Target, RNA polymerase alpha subunit C-terminal domain-containing protein (Candidatus Rokubacteria bacterium): MTTGAPEEDEEAEVASSEAYLREALGKTLEELALPARAINALKGADMHVVADLVQKSETDLVDVKNLGEKSIDEIKAALATLGLSLGMRIDPNVLGALGRGIAGELR

Starting binder, a nanobody (VHH): EVQLVESGGGLVQPGGSLRLSCAASGGRIRAFPVGWFRQAPGKEREFVAAINVYVDNIAYADSVKGRFTISADNSKNTAYLQMNSLKPEDTAVYYCAKIGPSGDGDWGQGTLVTVSS

Here is the predicted structure of the unmutated complex.
Amino acid sequence: MTTGAPEEDEEAEVASSEAYLREALGKTLEELALPARAINALKGADMHVVADLVQKSETDLVDVKNLGEKSIDEIKAALATLGLSLGMRIDPNVLGALGRGIAGELR
Amino acid sequence: EVQLVESGGGLVQPGGSLRLSCAASGGRIRAFPVGWFRQAPGKEREFVAAINVYVDNIAYADSVKGRFTISADNSKNTAYLQMNSLKPEDTAVYYCAKIGPSGDGDWGQGTLVTVSS
Repeated sequence: MTTGAPEEDEEAEVASSEAYLREALGKTLEELALPARAINALKGADMHVVADLVQKSETDLVDVKNLGEKSIDEIKAALATLGLSLGMRIDPNVLGALGRGIAGELR
Repeated sequence: EVQLVESGGGLVQPGGSLRLSCAASGGRIRAFPVGWFRQAPGKEREFVAAINVYVDNIAYADSVKGRFTISADNSKNTAYLQMNSLKPEDTAVYYCAKIGPSGDGDWGQGTLVTVSS
């Protein structure tokens, strides 16, 4: 065992974490463990991938048509199992790599 | 290859506390989300808590909010689950896992927590 706190390659850790985020945030909503009714409600609000969802606050979701309190709890639980949550601030570099902008433009 | 080893389980009375540890080797806990899951006898494995150190994101199952706290010590490459106000319903084998981007995880062997009078 090397001594004490070993030197870490922080660039590699950042790259690994960013790669994780790109892959997780790029998943479709169907890839979450959510009921079809919740997925359909989110799609009706123009959300299609996880990146769209995590950028919304819980308050934002209360206003989504056909999305009840139980579905919001299910959404929070599904995101939590991916190490994600609602209301995340996503690095613009990660969003750019996914082809997702705040304006919803395809890339 | 990342390996995760859980420890800290035991027998505790209702209302008691335990602190679980998840020591990582072969990889850094800053590089991936770490989660705690539990499985009670005859039940499906359920999510308990997760931490993503890189983005400072922490999530809890509703059933443990306010009672359990997940944390990490990067210098020790270890994640922790502080469990307070334990109830008999918390009895389970607790697993620490590296959380994959598809929701899959690499599970440890687990540590048994029994909450009983």

In bacteria, this domain of RNA polymerase helps recognise promoter DNA and activator proteins. The site on it combined a helix running from E13 to A24, K27 just beyond, a second helical stretch around A80 to L82, and the loop from G83 to M88. That put acidic residues (E13, E18, E23) beside greasy or aromatic ones (V14, Y20, L21, L82).

In the starting design, the binder's CDR1 arginines R28 and R30 paired with target E13, and P33 sat against Y20. From CDR2, Y54 covered V14, S17 and E18, while N57 hydrogen-bonded to the backbone of G83 and to S85. From CDR3, I99 met L82 and P101 met Y20, E23 and A24.

Everything here, poses and rankings alike, was computed from modelled complexes; nothing was measured. Each mutant was built on the template, meaning the best design at that point.

### Mutant 1: R30Y

R30 is in CDR1. In the template its side chain formed a salt bridge with target E13, and its backbone hydrogen-bonded to S17. The mutation put a neutral aromatic ring there.

Introduced into the binder, R30Y gave a predicted affinity that was compromised, so the template stayed. The model did not settle on a trustworthy placement, so there were no new contacts to read. Losing a positive charge opposite E13 may have contributed.

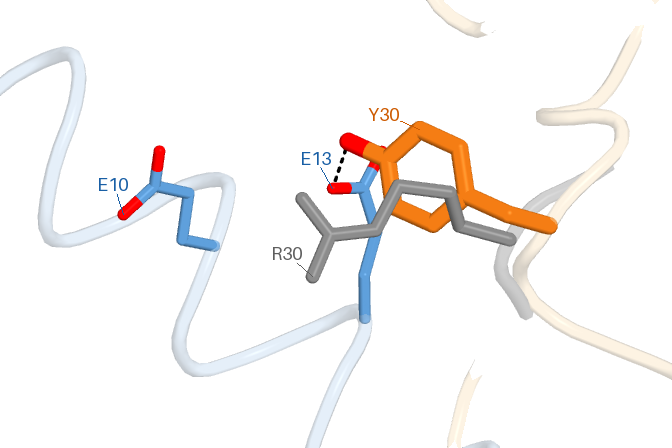
Close-up of R30Y with target residues E10 and E13; the old side chain is gray, the new one orange and the target blue. The close-ups each come from a single predicted structure, whose polar contacts are dashed; the text goes by what most predictions agree on, which may be fewer bonds.

### Mutant 2: P101G

P101, in CDR3, lay against target Y20, E23 and A24. Glycine removed the whole side chain.

With P101G made, binding to the target was predicted to be poorer, and the template was kept. No reliable pose came out. Glycine has no side chain to fill that space and makes a loop more flexible, either of which could have hurt.

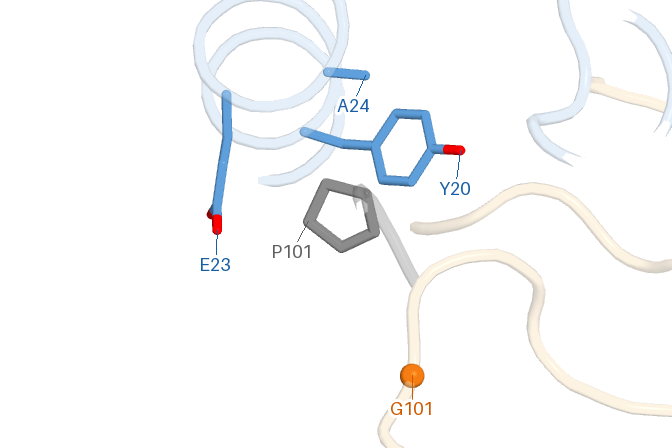
Close-up of P101G, laid onto the earlier design's pose, with target residues Y20, E23 and A24.

### Mutant 3: Y54H

Y54, in CDR2, packed against target V14, S17 and E18 and hydrogen-bonded to E18. Histidine is a smaller, more polar ring.

With the template as baseline, Y54H lowered the predicted affinity and was not carried forward. The pose was again too uncertain to show what replaced the tyrosine's contacts. The smaller ring may have covered the helix less well.

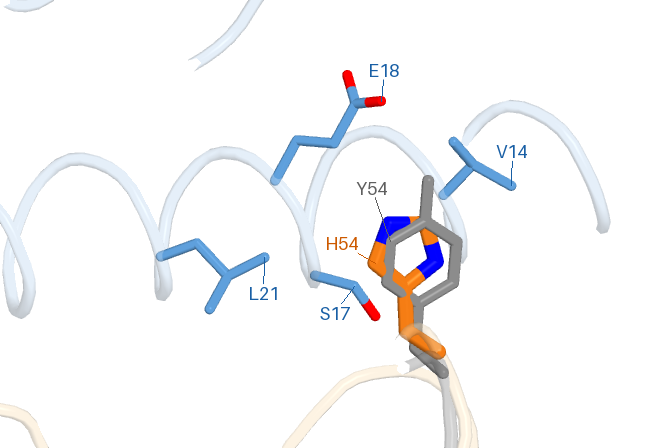
Close-up of Y54H with target residues V14, S17, E18 and L21.

### Mutant 4: P33H

P33, in CDR1, packed on target Y20. The mutation swapped a compact, rigid, nonpolar residue for a larger polar one.

Under P33H, predicted binding was far worse, and the template was unchanged. The model could not place the mutant with confidence. Histidine's extra size and polarity probably suited this spot beside Y20 poorly.

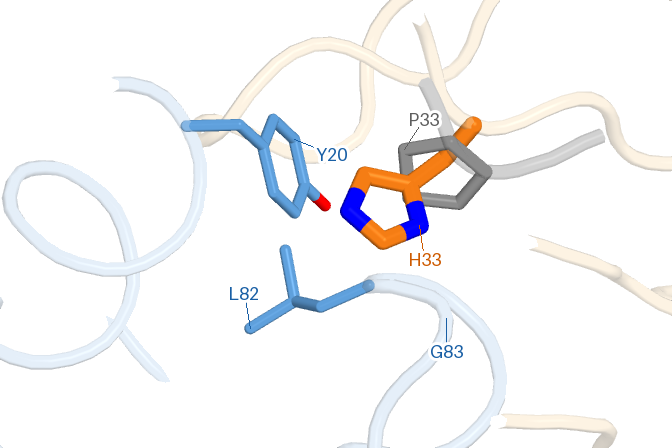
Close-up of P33H with target residues Y20, L82 and G83.

### Mutant 5: G100S

G100, in CDR3, made only marginal contact with target Y20 and L82. Serine added a small hydroxyl-bearing side chain.

Introduced into the binder, G100S gave a predicted affinity that was improved, and it became part of the template. S100 itself still only grazed Y20 and L82. Nearby, the hydrogen bond to target K27 passed from S102 to the backbone of P101. That is a trade rather than a clear gain, so the contacts do not really explain the improvement.

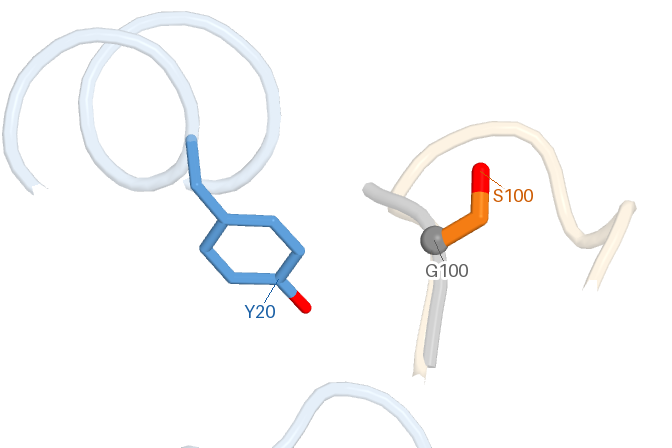
Close-up of G100S with target residue Y20.

### Mutant 6: R30Y, with S100 present

The same CDR1 mutation was made on the new template, where R30 packed on target E13, formed a salt bridge with it, and hydrogen-bonded to S17 through its backbone.

With R30Y made here, binding was predicted to be poorer, and the template stayed. This time the pose was readable: Y30 still packed on E13 and kept the backbone bond to S17. The salt bridge was gone, and so was the neighbouring A31 backbone bond to S16. Those two losses are the likeliest reason.

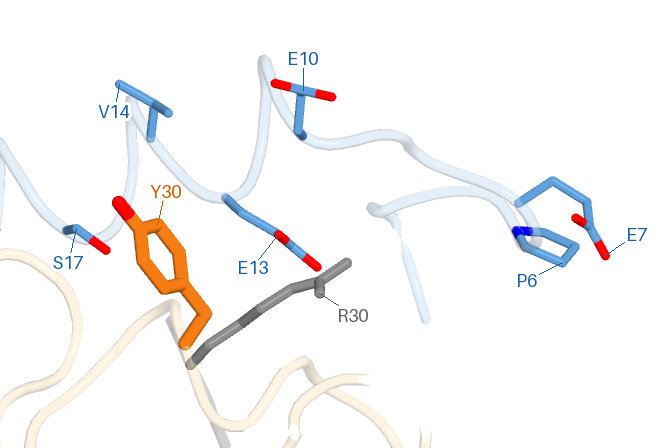
Close-up of R30Y with target residues P6, E7, E10, E13, V14 and S17.

### Mutant 7: P33V

P33 still packed on target Y20. Valine is also nonpolar and similar in size, but lacks proline's ring.

With the template as baseline, P33V lowered the predicted affinity by a wide margin and was dropped. No dependable pose resulted. Since valine is greasy too, hydrophobicity alone seems not to be enough here; proline's rigidity may matter.

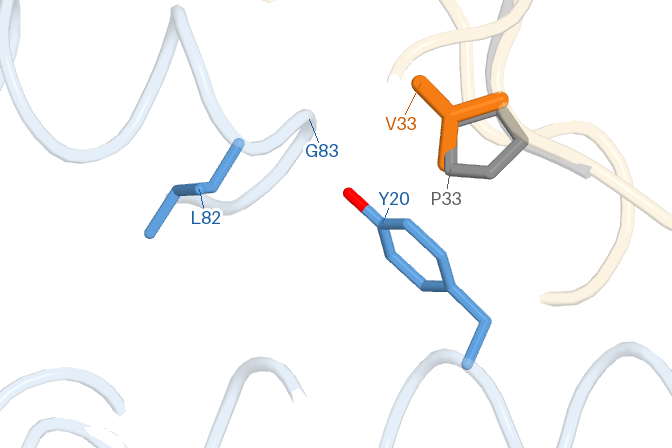
Close-up of P33V with target residues Y20, L82 and G83.

### Mutant 8: Y54L

In this template Y54 touched target V14, S17, E18 and L21 and hydrogen-bonded to E18. Leucine is greasy but cannot form that bond with its side chain.

Under Y54L, predicted binding was worse, and the template was retained. L54 reached only V14 and S17. R30's backbone bond to S17 and V55's packing on M88 also disappeared, while binder D62 gained a salt bridge with K76. That new bridge evidently did not make up for the lost contacts with E18 and L21.

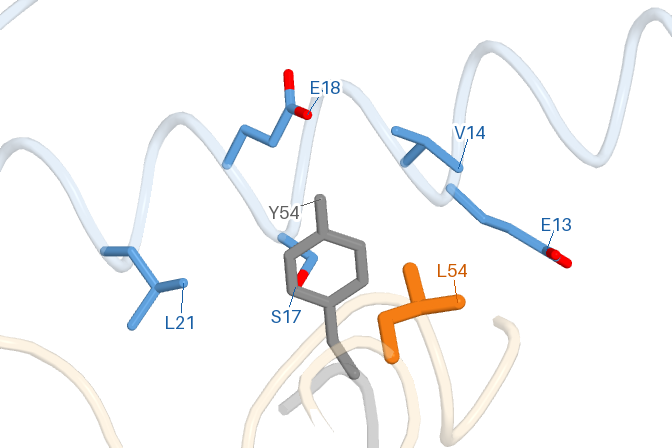
Close-up of Y54L with target residues E13, V14, S17, E18 and L21.

### Mutant 9: R30N

R30 was still packing on target E13 and paired with its charge, with a backbone bond to S17. Asparagine is shorter and neutral.

Introduced into the binder, R30N gave a predicted affinity that was compromised, so the template did not change. N30 kept only the backbone bond to S17, and A31 lost its bond to S16. The side chain was probably too short, as well as uncharged, to do arginine's job at E13.

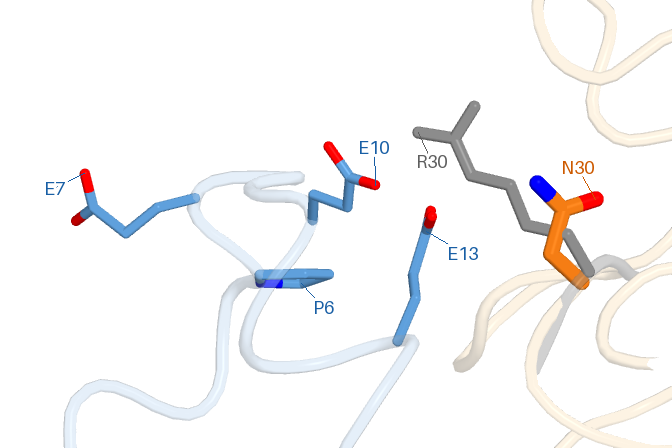
Close-up of R30N with target residues P6, E7, E10 and E13.

### Mutant 10: N52I

N52, in CDR2, lightly touched target Y20, L21 and G83. The mutation replaced a polar side chain with a branched, greasy one.

With N52I made, binding to the target was predicted to be much better, and the mutation joined the template. I52 packed on G83, and binder I99 now packed on Y20 as well. V55 lost its contact with M88. The likely reason is that a hydrophobic side chain suits this nonpolar patch better than an amide.

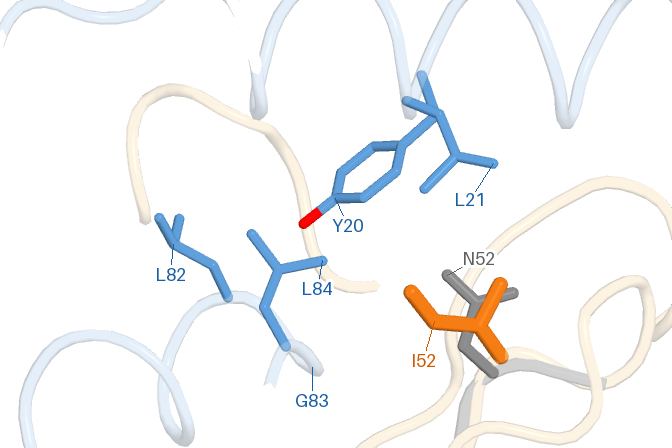
Close-up of N52I with target residues Y20, L21, L82, G83 and L84.

### Mutant 11: Y54H, with S100 and I52 present

Y54 packed on target V14, S17 and E18, with its hydrogen bond to E18.

With the template as baseline, Y54H kept the predicted affinity about the same. With no gain, it was not adopted. H54 packed on the same three residues and hydrogen-bonded to S17 instead of E18, while R30's backbone bond to S17 was lost. One polar contact replacing another fits the even result.

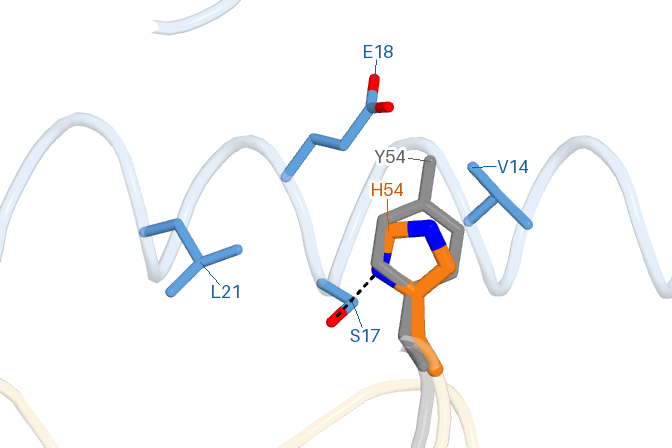
Close-up of Y54H with target residues V14, S17, E18 and L21.

### Mutant 12: A50L

A50, at the start of CDR2, made slight contact with target A80 and G83. Leucine is considerably bulkier.

Under A50L, predicted binding was far worse, and the template was kept. The model found no placement it could trust. There was probably too little room for the larger side chain.

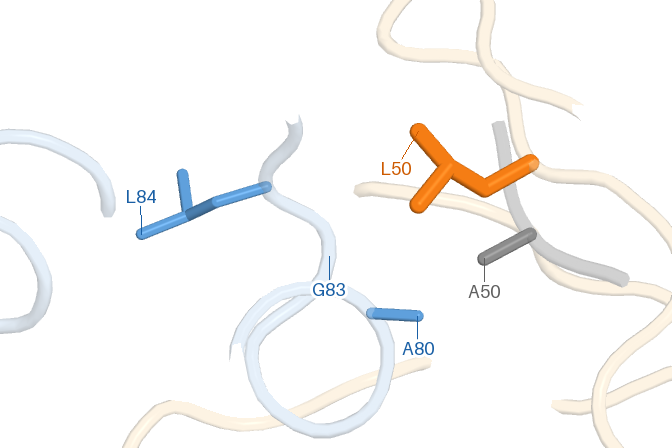
Close-up of A50L with target residues A80, G83 and L84.

### Mutant 13: Y54W

Y54 held the same contacts with target V14, S17 and E18, including the bond to E18. Tryptophan is a larger aromatic.

Introduced into the binder, Y54W gave a predicted affinity that was badly compromised, so the template stayed. W54 packed on S17, E18 and L21, but lost V14 and the hydrogen bond. P101 picked up A24. More aromatic surface apparently did not replace the tyrosine's fit and polar bond.

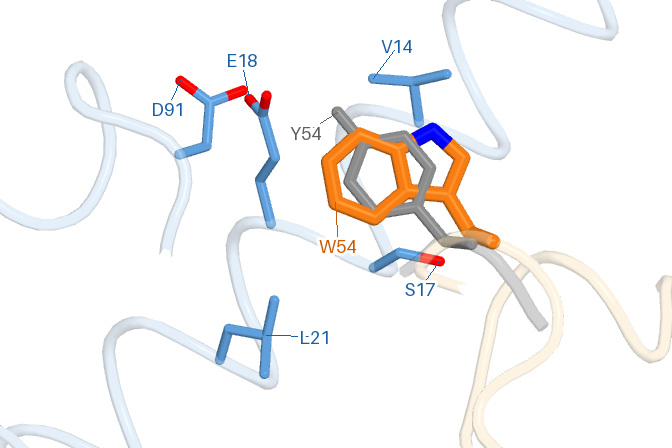
Close-up of Y54W with target residues V14, S17, E18, L21 and D91.

### Mutant 14: R30Y, with S100 and I52 present

R30 again packed on target E13 with a salt bridge, and its backbone bonded to S17.

With R30Y made on this template, binding was predicted to be better, and Y30 was carried forward. Y30 kept the packing on E13 and the backbone bond to S17, giving up only the salt bridge. Unlike in mutant 6, A31 did not lose its bond to S16, which may be part of the difference. The contacts do not fully explain the reversal, but the two templates differed only by N52I.

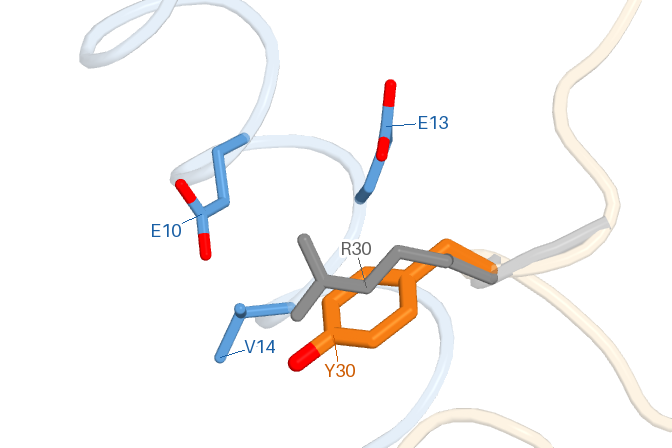
Close-up of R30Y with target residues E10, E13 and V14.

### Mutant 15: I99T

I99, in CDR3, packed on target Y20 and L82. Threonine is smaller and more polar.

With the template as baseline, I99T lowered the predicted affinity severely and was rejected. T99 hydrogen-bonded to Y20 but no longer packed on it or on L82. Binder F37 gained T81 and P101 gained A24. Lost hydrophobic contact is the likely cause.

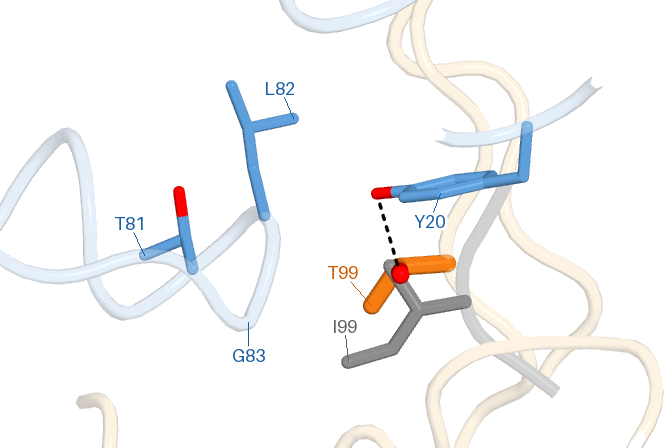
Close-up of I99T with target residues Y20, T81, L82 and G83.

### Mutant 16: Y54I

Y54 packed on target V14, S17, E18 and L21 and hydrogen-bonded to E18. Isoleucine is greasy, without a ring or hydroxyl.

Under Y54I, predicted binding was far worse, and the template stood. I54 touched only V14 and S17, so, as with leucine, the contacts with E18 and L21 were gone.

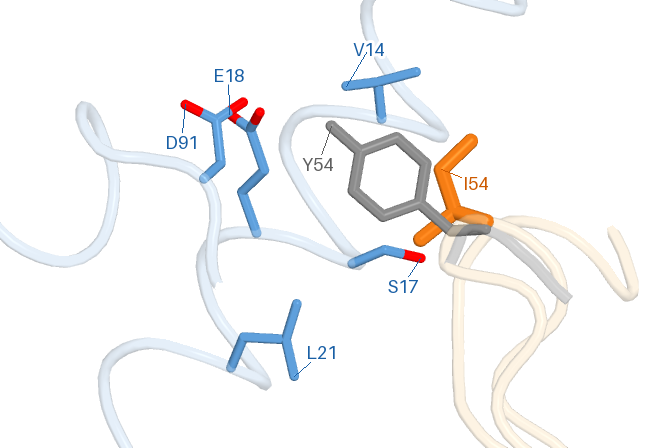
Close-up of Y54I with target residues V14, S17, E18, L21 and D91.

### The best design and what the site wants

The best design was the starting nanobody with G100S, N52I and R30Y, predicted to bind far better than the start: EVQLVESGGGLVQPGGSLRLSCAASGGRIYAFPVGWFRQAPGKEREFVAAIIVYVDNIAYADSVKGRFTISADNSKNTAYLQMNSLKPEDTAVYYCAKISPSGDGDWGQGTLVTVSS

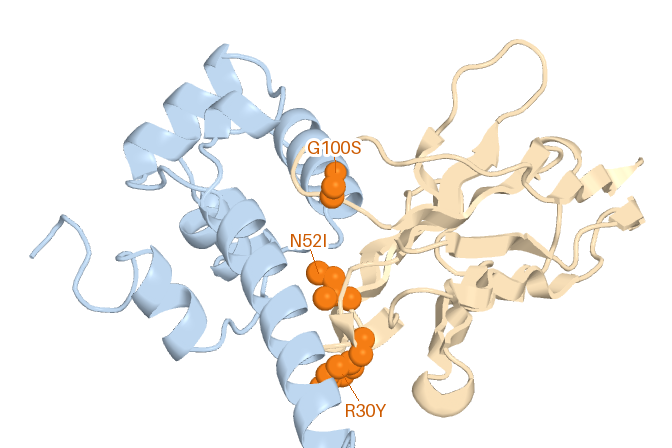
The whole final complex, with the target in pale blue, the binder in pale orange and the side chains that differ from the start as orange spheres.

The predictions favor a greasy centre with polar contacts around it. Position 99 wants a hydrophobic side chain against target Y20 and L82, and position 52 does better with isoleucine than asparagine beside G83. Position 50 should stay small.

Position 54 wants a ring that packs along V14, S17 and E18 and also forms a hydrogen bond. Tyrosine did this throughout; histidine matched it only on the later template. Leucine, isoleucine and tryptophan all lost the bond and ranked lower.

Keep proline at 33, where both histidine and valine were predicted to be far worse, and at 101, where only glycine was tried. Serine at 100 was favored over glycine, for reasons the contacts leave open.

Position 30 depends on its surroundings. Arginine was preferred at first, and tyrosine only once I52 was present, with R28 still paired to E13. Asparagine was tested only before that change. So it is worth retrying a rejected mutation after the template changes. Two untested spots remain: binder D62 near target D73, and K65 near K76, both pairs of like charges.